# Reshaping a minibinder against APOBEC-3G

The target is APOBEC-3G, a mammalian enzyme that converts cytosine to uracil in DNA.

Target sequence, possibly a single domain: MAAREIVCYEVEHMHNGTWVPLHQHRGFILNKASNNPGFPEGRHGELCLLDLISFWKLDLAQCYRVTCFISWSPCFSCAEKVAEFLQENPHVNLRIFAARIYDYQQGYKKGLRRLDRAGASISVMKYSEFRHCWDTFVDHRGHPFQPWEGLDEHSQDLSGRLQAVLQGN

Starting binder, 82 residues: MSAELRSAKDEAFKSQGDPAAFKAAAKKVIKAVADDDDDDEDDEEIRRFLFFLLFYYTMGMDPSDDDDDEADILYELIQRRQ

Predicted starting complex, target first:
Amino acid sequence: MAAREIVCYEVEHMHNGTWVPLHQHRGFILNKASNNPGFPEGRHGELCLLDLISFWKLDLAQCYRVTCFISWSPCFSCAEKVAEFLQENPHVNLRIFAARIYDYQQGYKKGLRRLDRAGASISVMKYSEFRHCWDTFVDHRGHPFQPWEGLDEHSQDLSGRLQAVLQGN
Amino acid sequence: MSAELRSAKDEAFKSQGDPAAFKAAAKKVIKAVADDDDDDEDDEEIRRFLFFLLFYYTMGMDPSDDDDDEADILYELIQRRQ
Repeated sequence: MAAREIVCYEVEHMHNGTWVPLHQHRGFILNKASNNPGFPEGRHGELCLLDLISFWKLDLAQCYRVTCFISWSPCFSCAEKVAEFLQENPHVNLRIFAARIYDYQQGYKKGLRRLDRAGASISVMKYSEFRHCWDTFVDHRGHPFQPWEGLDEHSQDLSGRLQAVLQGN
Repeated sequence: MSAELRSAKDEAFKSQGDPAAFKAAAKKVIKAVADDDDDDEDDEEIRRFLFFLLFYYTMGMDPSDDDDDEADILYELIQRRQ
């Protein structure tokens, strides 16, 4: 059902009280399906992002903010692994914008709350985030982003659902 | 770059906001890219355009069950160019 995940990411570092982009750490990645060699059970896109962050060997003496735009919110097991990563890597601050809420697993609410307690910012993508991703990651050749019918209504509904989860309950 | 690919890319851009027309254009892009699989220096440009299509299928438009085949094909085409 959520076999294909996209992660668009960008990284900023803190310099004199201001977040400054690190354009060399901007791009997109796809999850690894179970048919990939070396990944018999596959690997979710958010975990692939953690692998990439570790590969970058970021300076532990600096503060970074990683913003990721993902197609599905993390499942419970991925949420736990991301929370552990943040606990072990206090130099990394994480903002997550999800296009959809992955609610096919019983523990998804607990996972989202675990991420919130670990200090991750979790939001649903809305018009501004979709437009930002268009402007930043798509070779749009000057064409403006054209939202689809129902985008705002769907985003508002999902945002309300996410806020309810994070607030309690 | 083939004339078929260029035409299909233009059609995809023109059909934003119309899911049926966009999906029809995306299928043409997929076919043109699959038939014209060579190692020229446009690979990154093609990869970024395929990502635009995949972005639409998975993050943007309402994903229905009848979109899975095109998304699978897009996923594979992008992976080949990484």

The site on the target combines hydrophobic strand residues (I6, F28, L30, F69, I70), an aromatic-rich helix (F130, W134, F137) and loops carrying R4, R100 and the stretch from D139 to W148.

All structures here are predictions, and every change in binding is a computer model's assessment of them rather than a measurement. Each round makes one or more replacements in the best design so far, and only improvements are carried forward.

## Round 1: Y75→A

Bearing Y75→A, the binder is predicted to bind with unchanged strength. The tyrosine lies against target R4 and L30 and hydrogen-bonds to the N31 backbone, while alanine keeps only R4. The ring apparently contributes less than its contacts suggest.

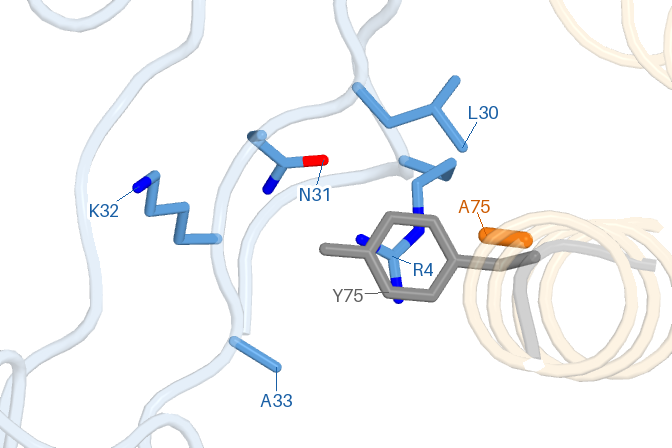
Y75→A near target R4, L30 and N31, with the old side chain gray, the new one orange and target residues blue. The close-ups each come from a single predicted structure, whose polar contacts are dashed; the text follows the consensus of the predictions, so the two can differ.

## Round 2: Q79→E

After Q79→E, the modelled binder holds on about as tightly as before. Glutamine in helix 4 rests on target L30, which glutamate only grazes, so this contact seems dispensable.

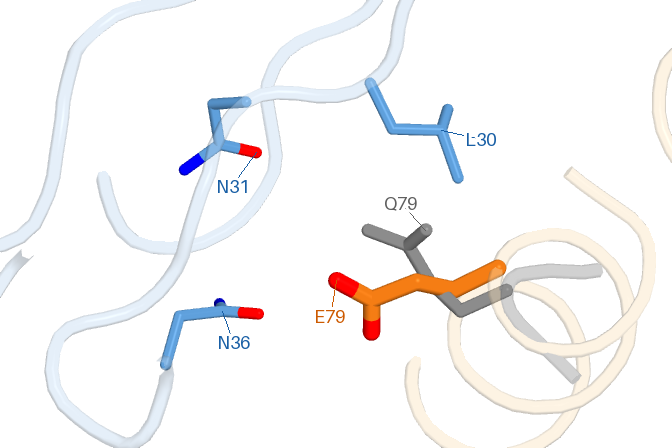
Q79→E near target L30, N31 and N36.

## Round 3: R48→K

R48→K has no appreciable effect on predicted binding. Both side chains are long and positive, and both reach from helix 3 to target D139. The starting design stays in place.

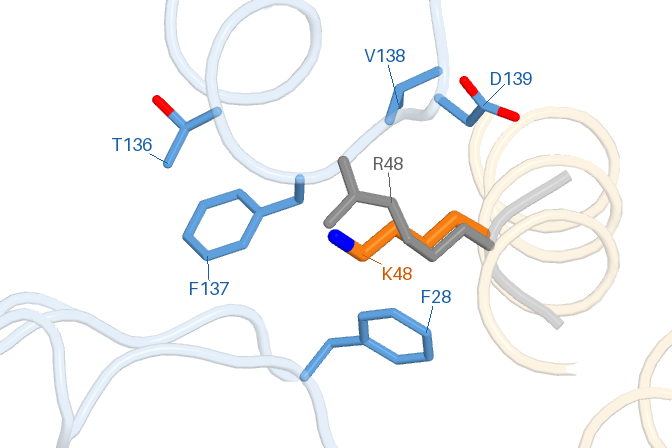
R48→K near target F28, F137 and D139.

## Round 4: G17→W + F51→Y + P63→E

Introduce G17→W + F51→Y + P63→E and you get a decline in predicted binding. Binder F51 sits among target I6, C8, F28 and F137, where a hydroxyl may be unwelcome. In the binder's loops, G17 skims target Q146 and P63 meets target R100. The variant cannot be placed reliably, so the cause remains open.

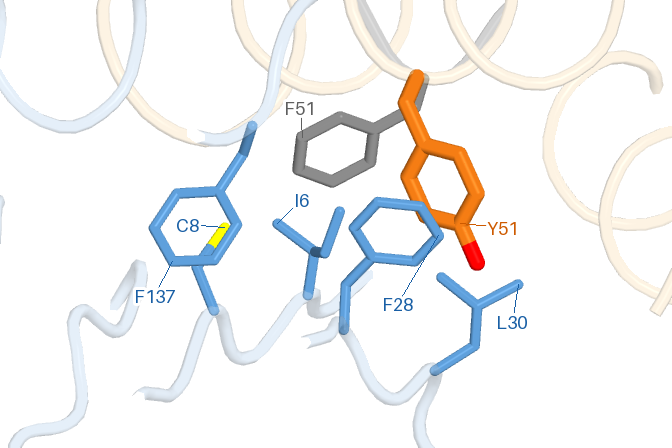
F51→Y among target I6, C8, F28 and F137.

## Round 5: F13→R

Bearing F13→R, the binder is expected to bind more strongly, and the replacement is kept. Phenylalanine in helix 1 leans on target W134, H140 and H143. Arginine gives up W134 but keeps the histidines, adding a salt bridge to target D139 and a hydrogen bond to its backbone. These polar bonds plausibly outweigh repulsion from the target's nearby R141.

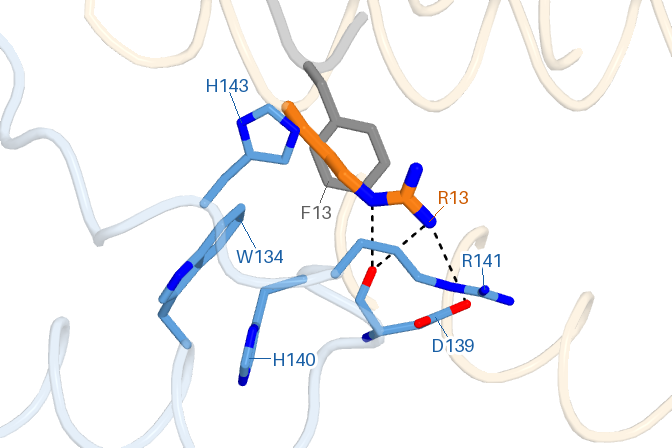
F13→R near target D139, H140, R141 and H143.

## Round 6: F52→N + L54→V

After F52→N + L54→V, the computed hold is far looser than in the best design so far. On helix 3, F52 covers target W134 and V138, and L54 is also hydrophobic. Shrinking both and making one polar probably sacrifices hydrophobic burial, but there is no trustworthy bound structure to check.

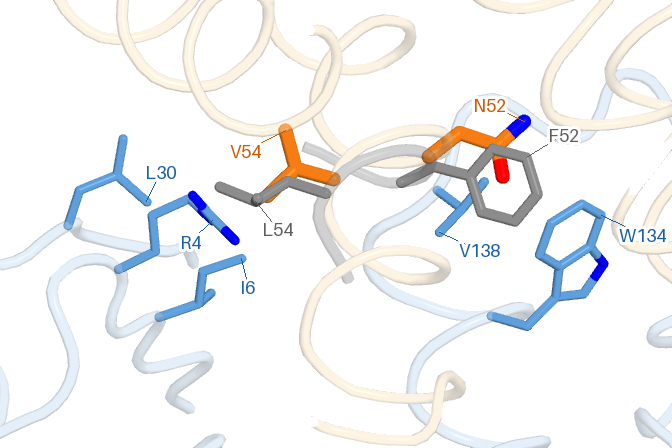
F52→N + L54→V near target I6, W134 and V138.

## Round 7: Q16→H + Y75→A

Q16→H + Y75→A improves predicted binding, and both are carried forward. Like glutamine, the loop histidine contacts target W134, F145 and Q146 and bonds to the Q146 backbone, though a bond to P144 disappears. Alanine gives up target N31. Since Y75→A alone is neutral in the starting design, histidine is the likelier contributor, perhaps because its flat ring suits aromatic neighbours.

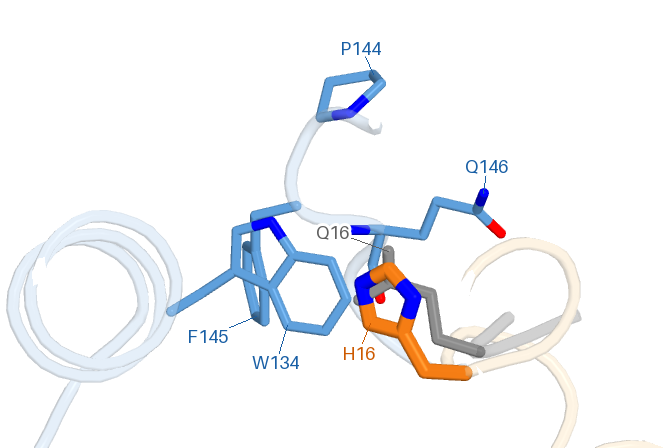
Q16→H near target W134, F145 and Q146.

## Round 8: M59→Y

Introduce M59→Y and what you get is a decline in modelled binding. Methionine at the end of helix 3 nestles among target I6, I70, S71 and A99. Tyrosine keeps these and adds hydrogen bonds to the I6 and F69 backbones, so the contacts do not explain the loss. A rigid ring may fit less comfortably than a flexible chain.

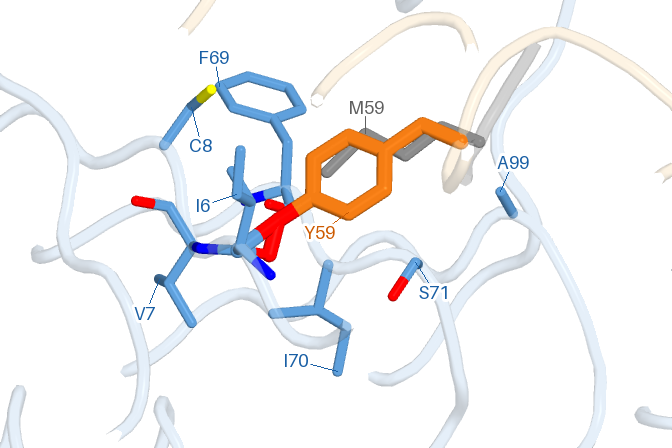
M59→Y among target I6, F69, I70, S71 and A99.

## Round 9: G17→A

With G17→A, the binder is predicted to bind less strongly. Glycine only brushes the target loop from Q146 to E149, while alanine presses on Q146. The methyl group may crowd this spot, or the binder's loop may need backbone angles that favor glycine.

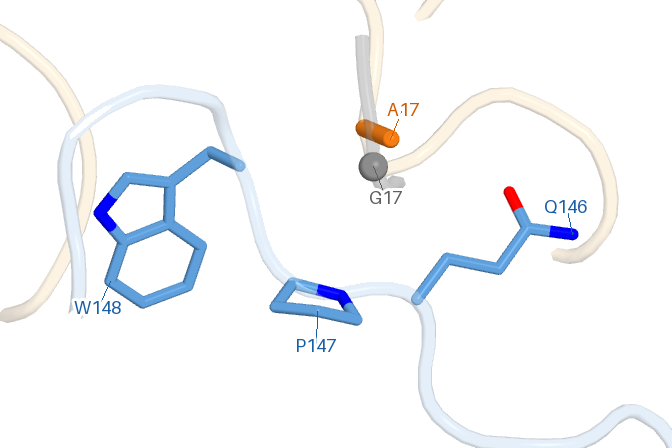
G17→A near target Q146, P147 and W148.

## Round 10: R13→K + K14→Q + A71→Q

After R13→K + K14→Q + A71→Q, the modelled binder holds on more loosely. Lysine at 13 keeps the backbone hydrogen bond to target D139 but loses the salt bridge. Position 14 still meets target H143 and Q146, and position 71 still hardly reaches target R4. The missing bridge is a plausible cause, though it is not tested separately.

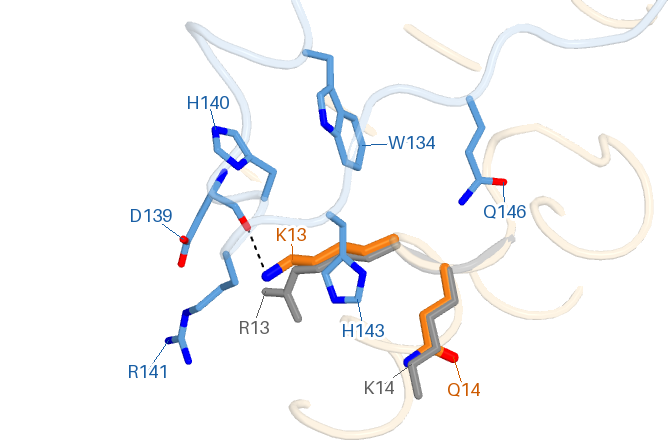
R13→K + K14→Q near target D139, H143 and Q146.

## Round 11: E45→A + F49→Y

E45→A + F49→Y weakens predicted binding. Both original helix 3 residues lie near target D139, and neither new one makes a lasting target contact. Removing a negative charge there might be expected to help, so the contacts leave this result unexplained.

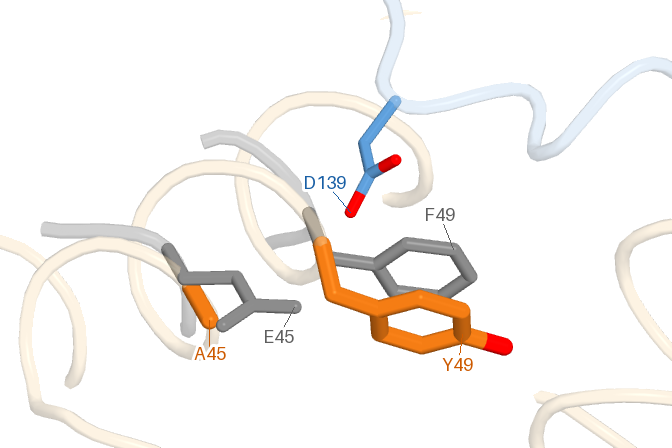
E45→A + F49→Y near target D139.

## Round 12: R48→N + F51→L + P63→R

Introduce R48→N + F51→L + P63→R and you get no real shift in computed binding. Position 48 lets go of target F28. Leucine retains target I6 and F28 but loses I29 and L30, while the new arginine bonds to the target's R4 backbone. Gains and losses may cancel, or each may be small.

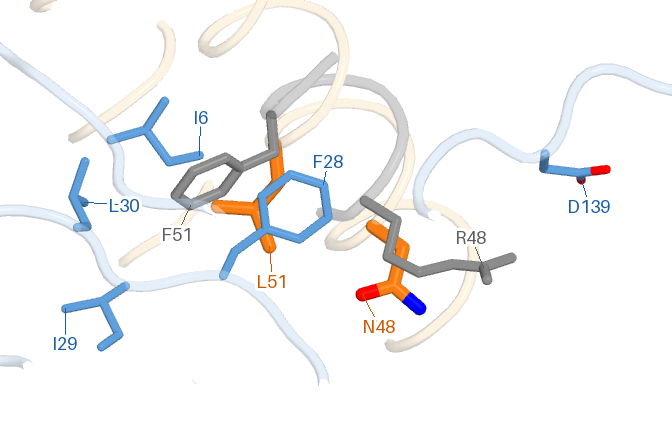
F51→L + R48→N near target I6, F28, L30 and D139.

## Round 13: R48→K + F52→M

Bearing R48→K + F52→M, the binder has about the same predicted affinity, so neither is kept. Lysine preserves the contact with target F28. Methionine leaves target W134 but keeps V138 and reaches F28 and F137, while binder Y56 picks up W134. A flexible hydrophobic chain seems workable here, perhaps with that neighbour's help.

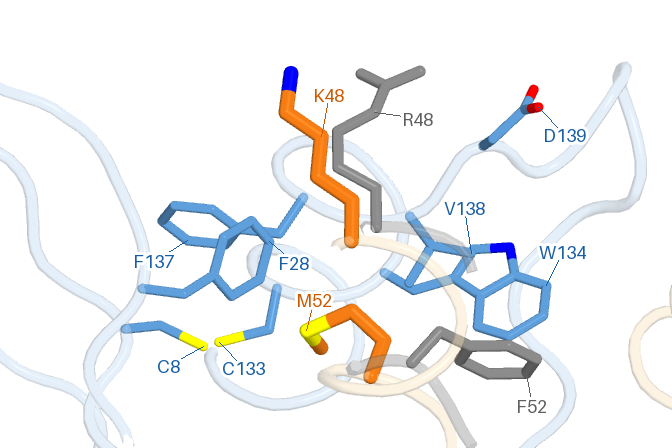
F52→M + R48→K near target F28, W134, F137 and V138.

## Round 14: G17→F + F51→L

After G17→F + F51→L, the binder is expected to grip more loosely. The new phenylalanine lies against target Q146, and binder K14 loses its backbone bond to that residue. Leucine again gives up target I29 and L30. The result echoes G17→A, although either replacement could contribute.

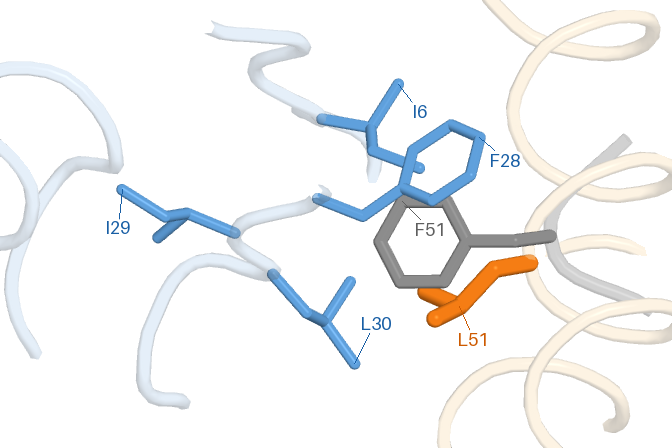
F51→L near target I6, F28, I29 and L30.

## Round 15: M61→P + P63→Q + D72→N

M61→P + P63→Q + D72→N improves modelled binding, and all three are kept. In the loop after helix 3, the new proline settles on target W148 and glutamine on target R100. The backbone bond to R100 passes from binder position 61 to G60. In helix 4, asparagine trades a salt bridge with target R4 for simple packing. Moving the proline may shape the loop favorably, but no single replacement can take the credit.

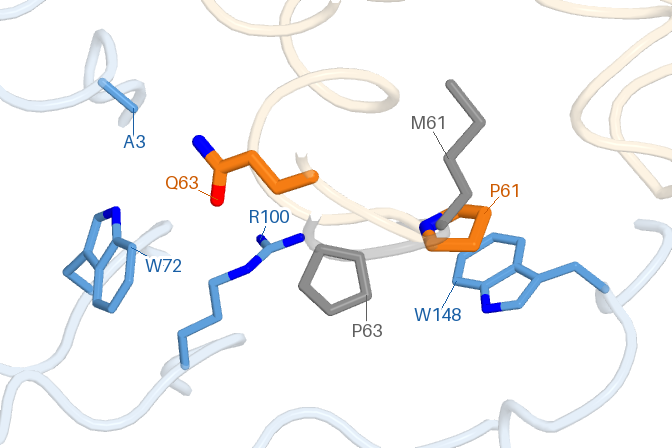
M61→P + P63→Q near target R100 and W148.

## Round 16: P19→I + Y56→N + T58→S

Introduce P19→I + Y56→N + T58→S and predicted binding declines. Position 19 in helix 2 still touches target W148, but position 56 loses it. Serine keeps the backbone bond to target R100 and meets I6, yet lacks threonine's hydrogen bond to target S71. Either loss could matter.

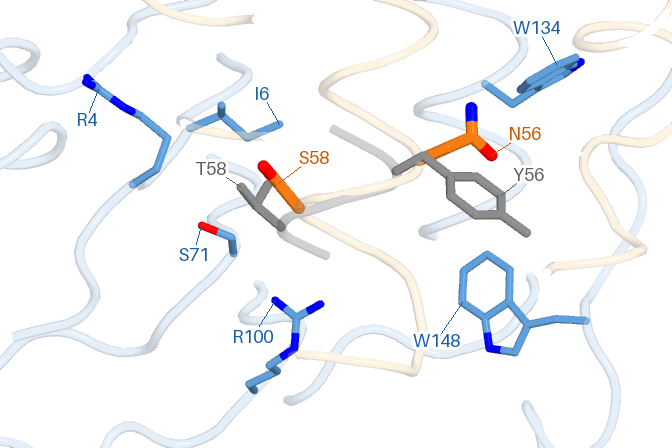
T58→S + Y56→N near target S71, R100, W134 and W148.

## Round 17: F52→L + P61→I

Bearing F52→L + P61→I, the binder is predicted to bind far less strongly. Leucine still meets target W134 and V138, though without an aromatic face. Isoleucine loses proline's packing against target W148, and the backbone bond to target R100 returns to position 61. Poorer packing at both tryptophans may be responsible.

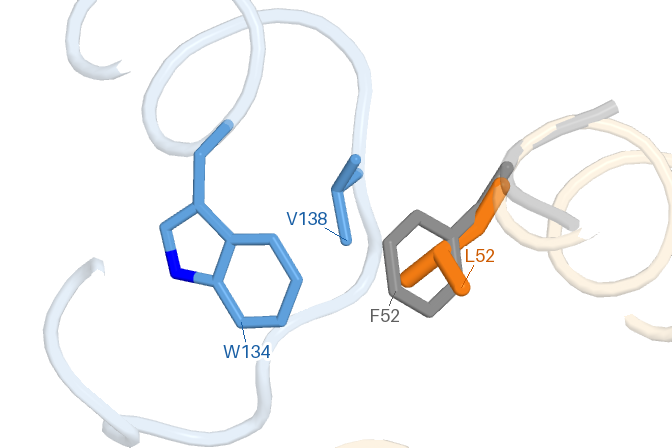
F52→L near target W134 and V138.

## Round 18: F52→N + M59→F

After F52→N + M59→F, the computed hold is much looser. Asparagine leaves target W134 and bonds to the D139 backbone, while binder R13 loses its own bond there. Phenylalanine at 59 keeps most of methionine's neighbours. Lost hydrophobic cover, competition with R13 and a stiff ring at 59 are all possible causes.

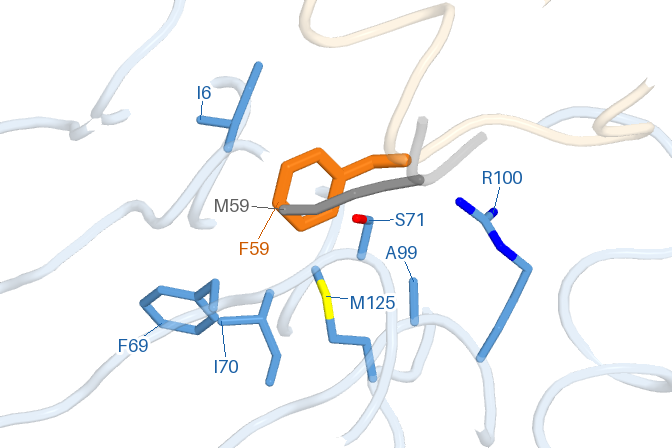
M59→F among target I6, F69, I70, S71 and M125.

## The resulting design

The best design comes from round 15 and carries F13→R + Q16→H + M61→P + P63→Q + D72→N + Y75→A. Its predicted binding is far better than the starting binder's, and its interface is modelled with confidence.

Final sequence: MSAELRSAKDEARKSHGDPAAFKAAAKKVIKAVADDDDDDEDDEEIRRFLFFLLFYYTMGPDQSDDDDDEANILAELIQRRQ

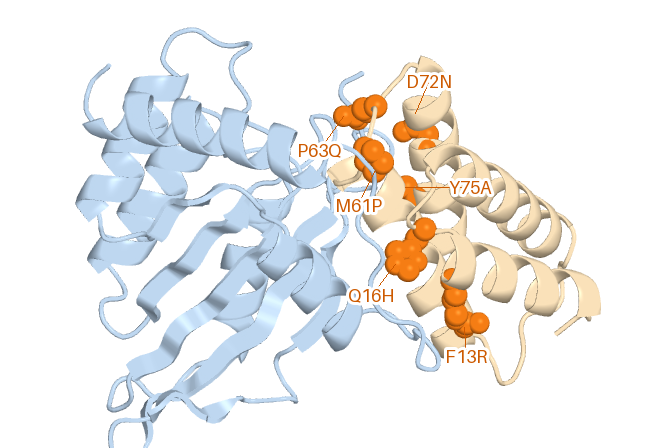
The final complex, with the target pale blue, the binder pale orange and side chains that differ from the start as orange spheres.

## What this target wants from a binder

The predictions favor a hydrophobic face on binder helix 3: F51 against target I6, F28 and L30, F52 against W134 and V138, and flexible M59 beside F69 and I70. Binder F55, never varied, completes this face, with Y56 covering target W148 and T58 bonding to target S71. Leucine at 51 and methionine at 52 are each tolerated in one combination.

Around this core, they favor arginine at 13 to pair with target D139, probably histidine at 16 beside target W134 and F145, and glycine at 17. Binder P61, Q63 and N72 are favored as a set, facing target W148, R100 and R4. Binder positions 48, 75 and 79 appear forgiving.

The predictions argue against even a small side chain at 17 and against tyrosine at 59. Less certainly, because the evidence comes from combined replacements, they disfavor asparagine or leucine at 52 and lysine at 13.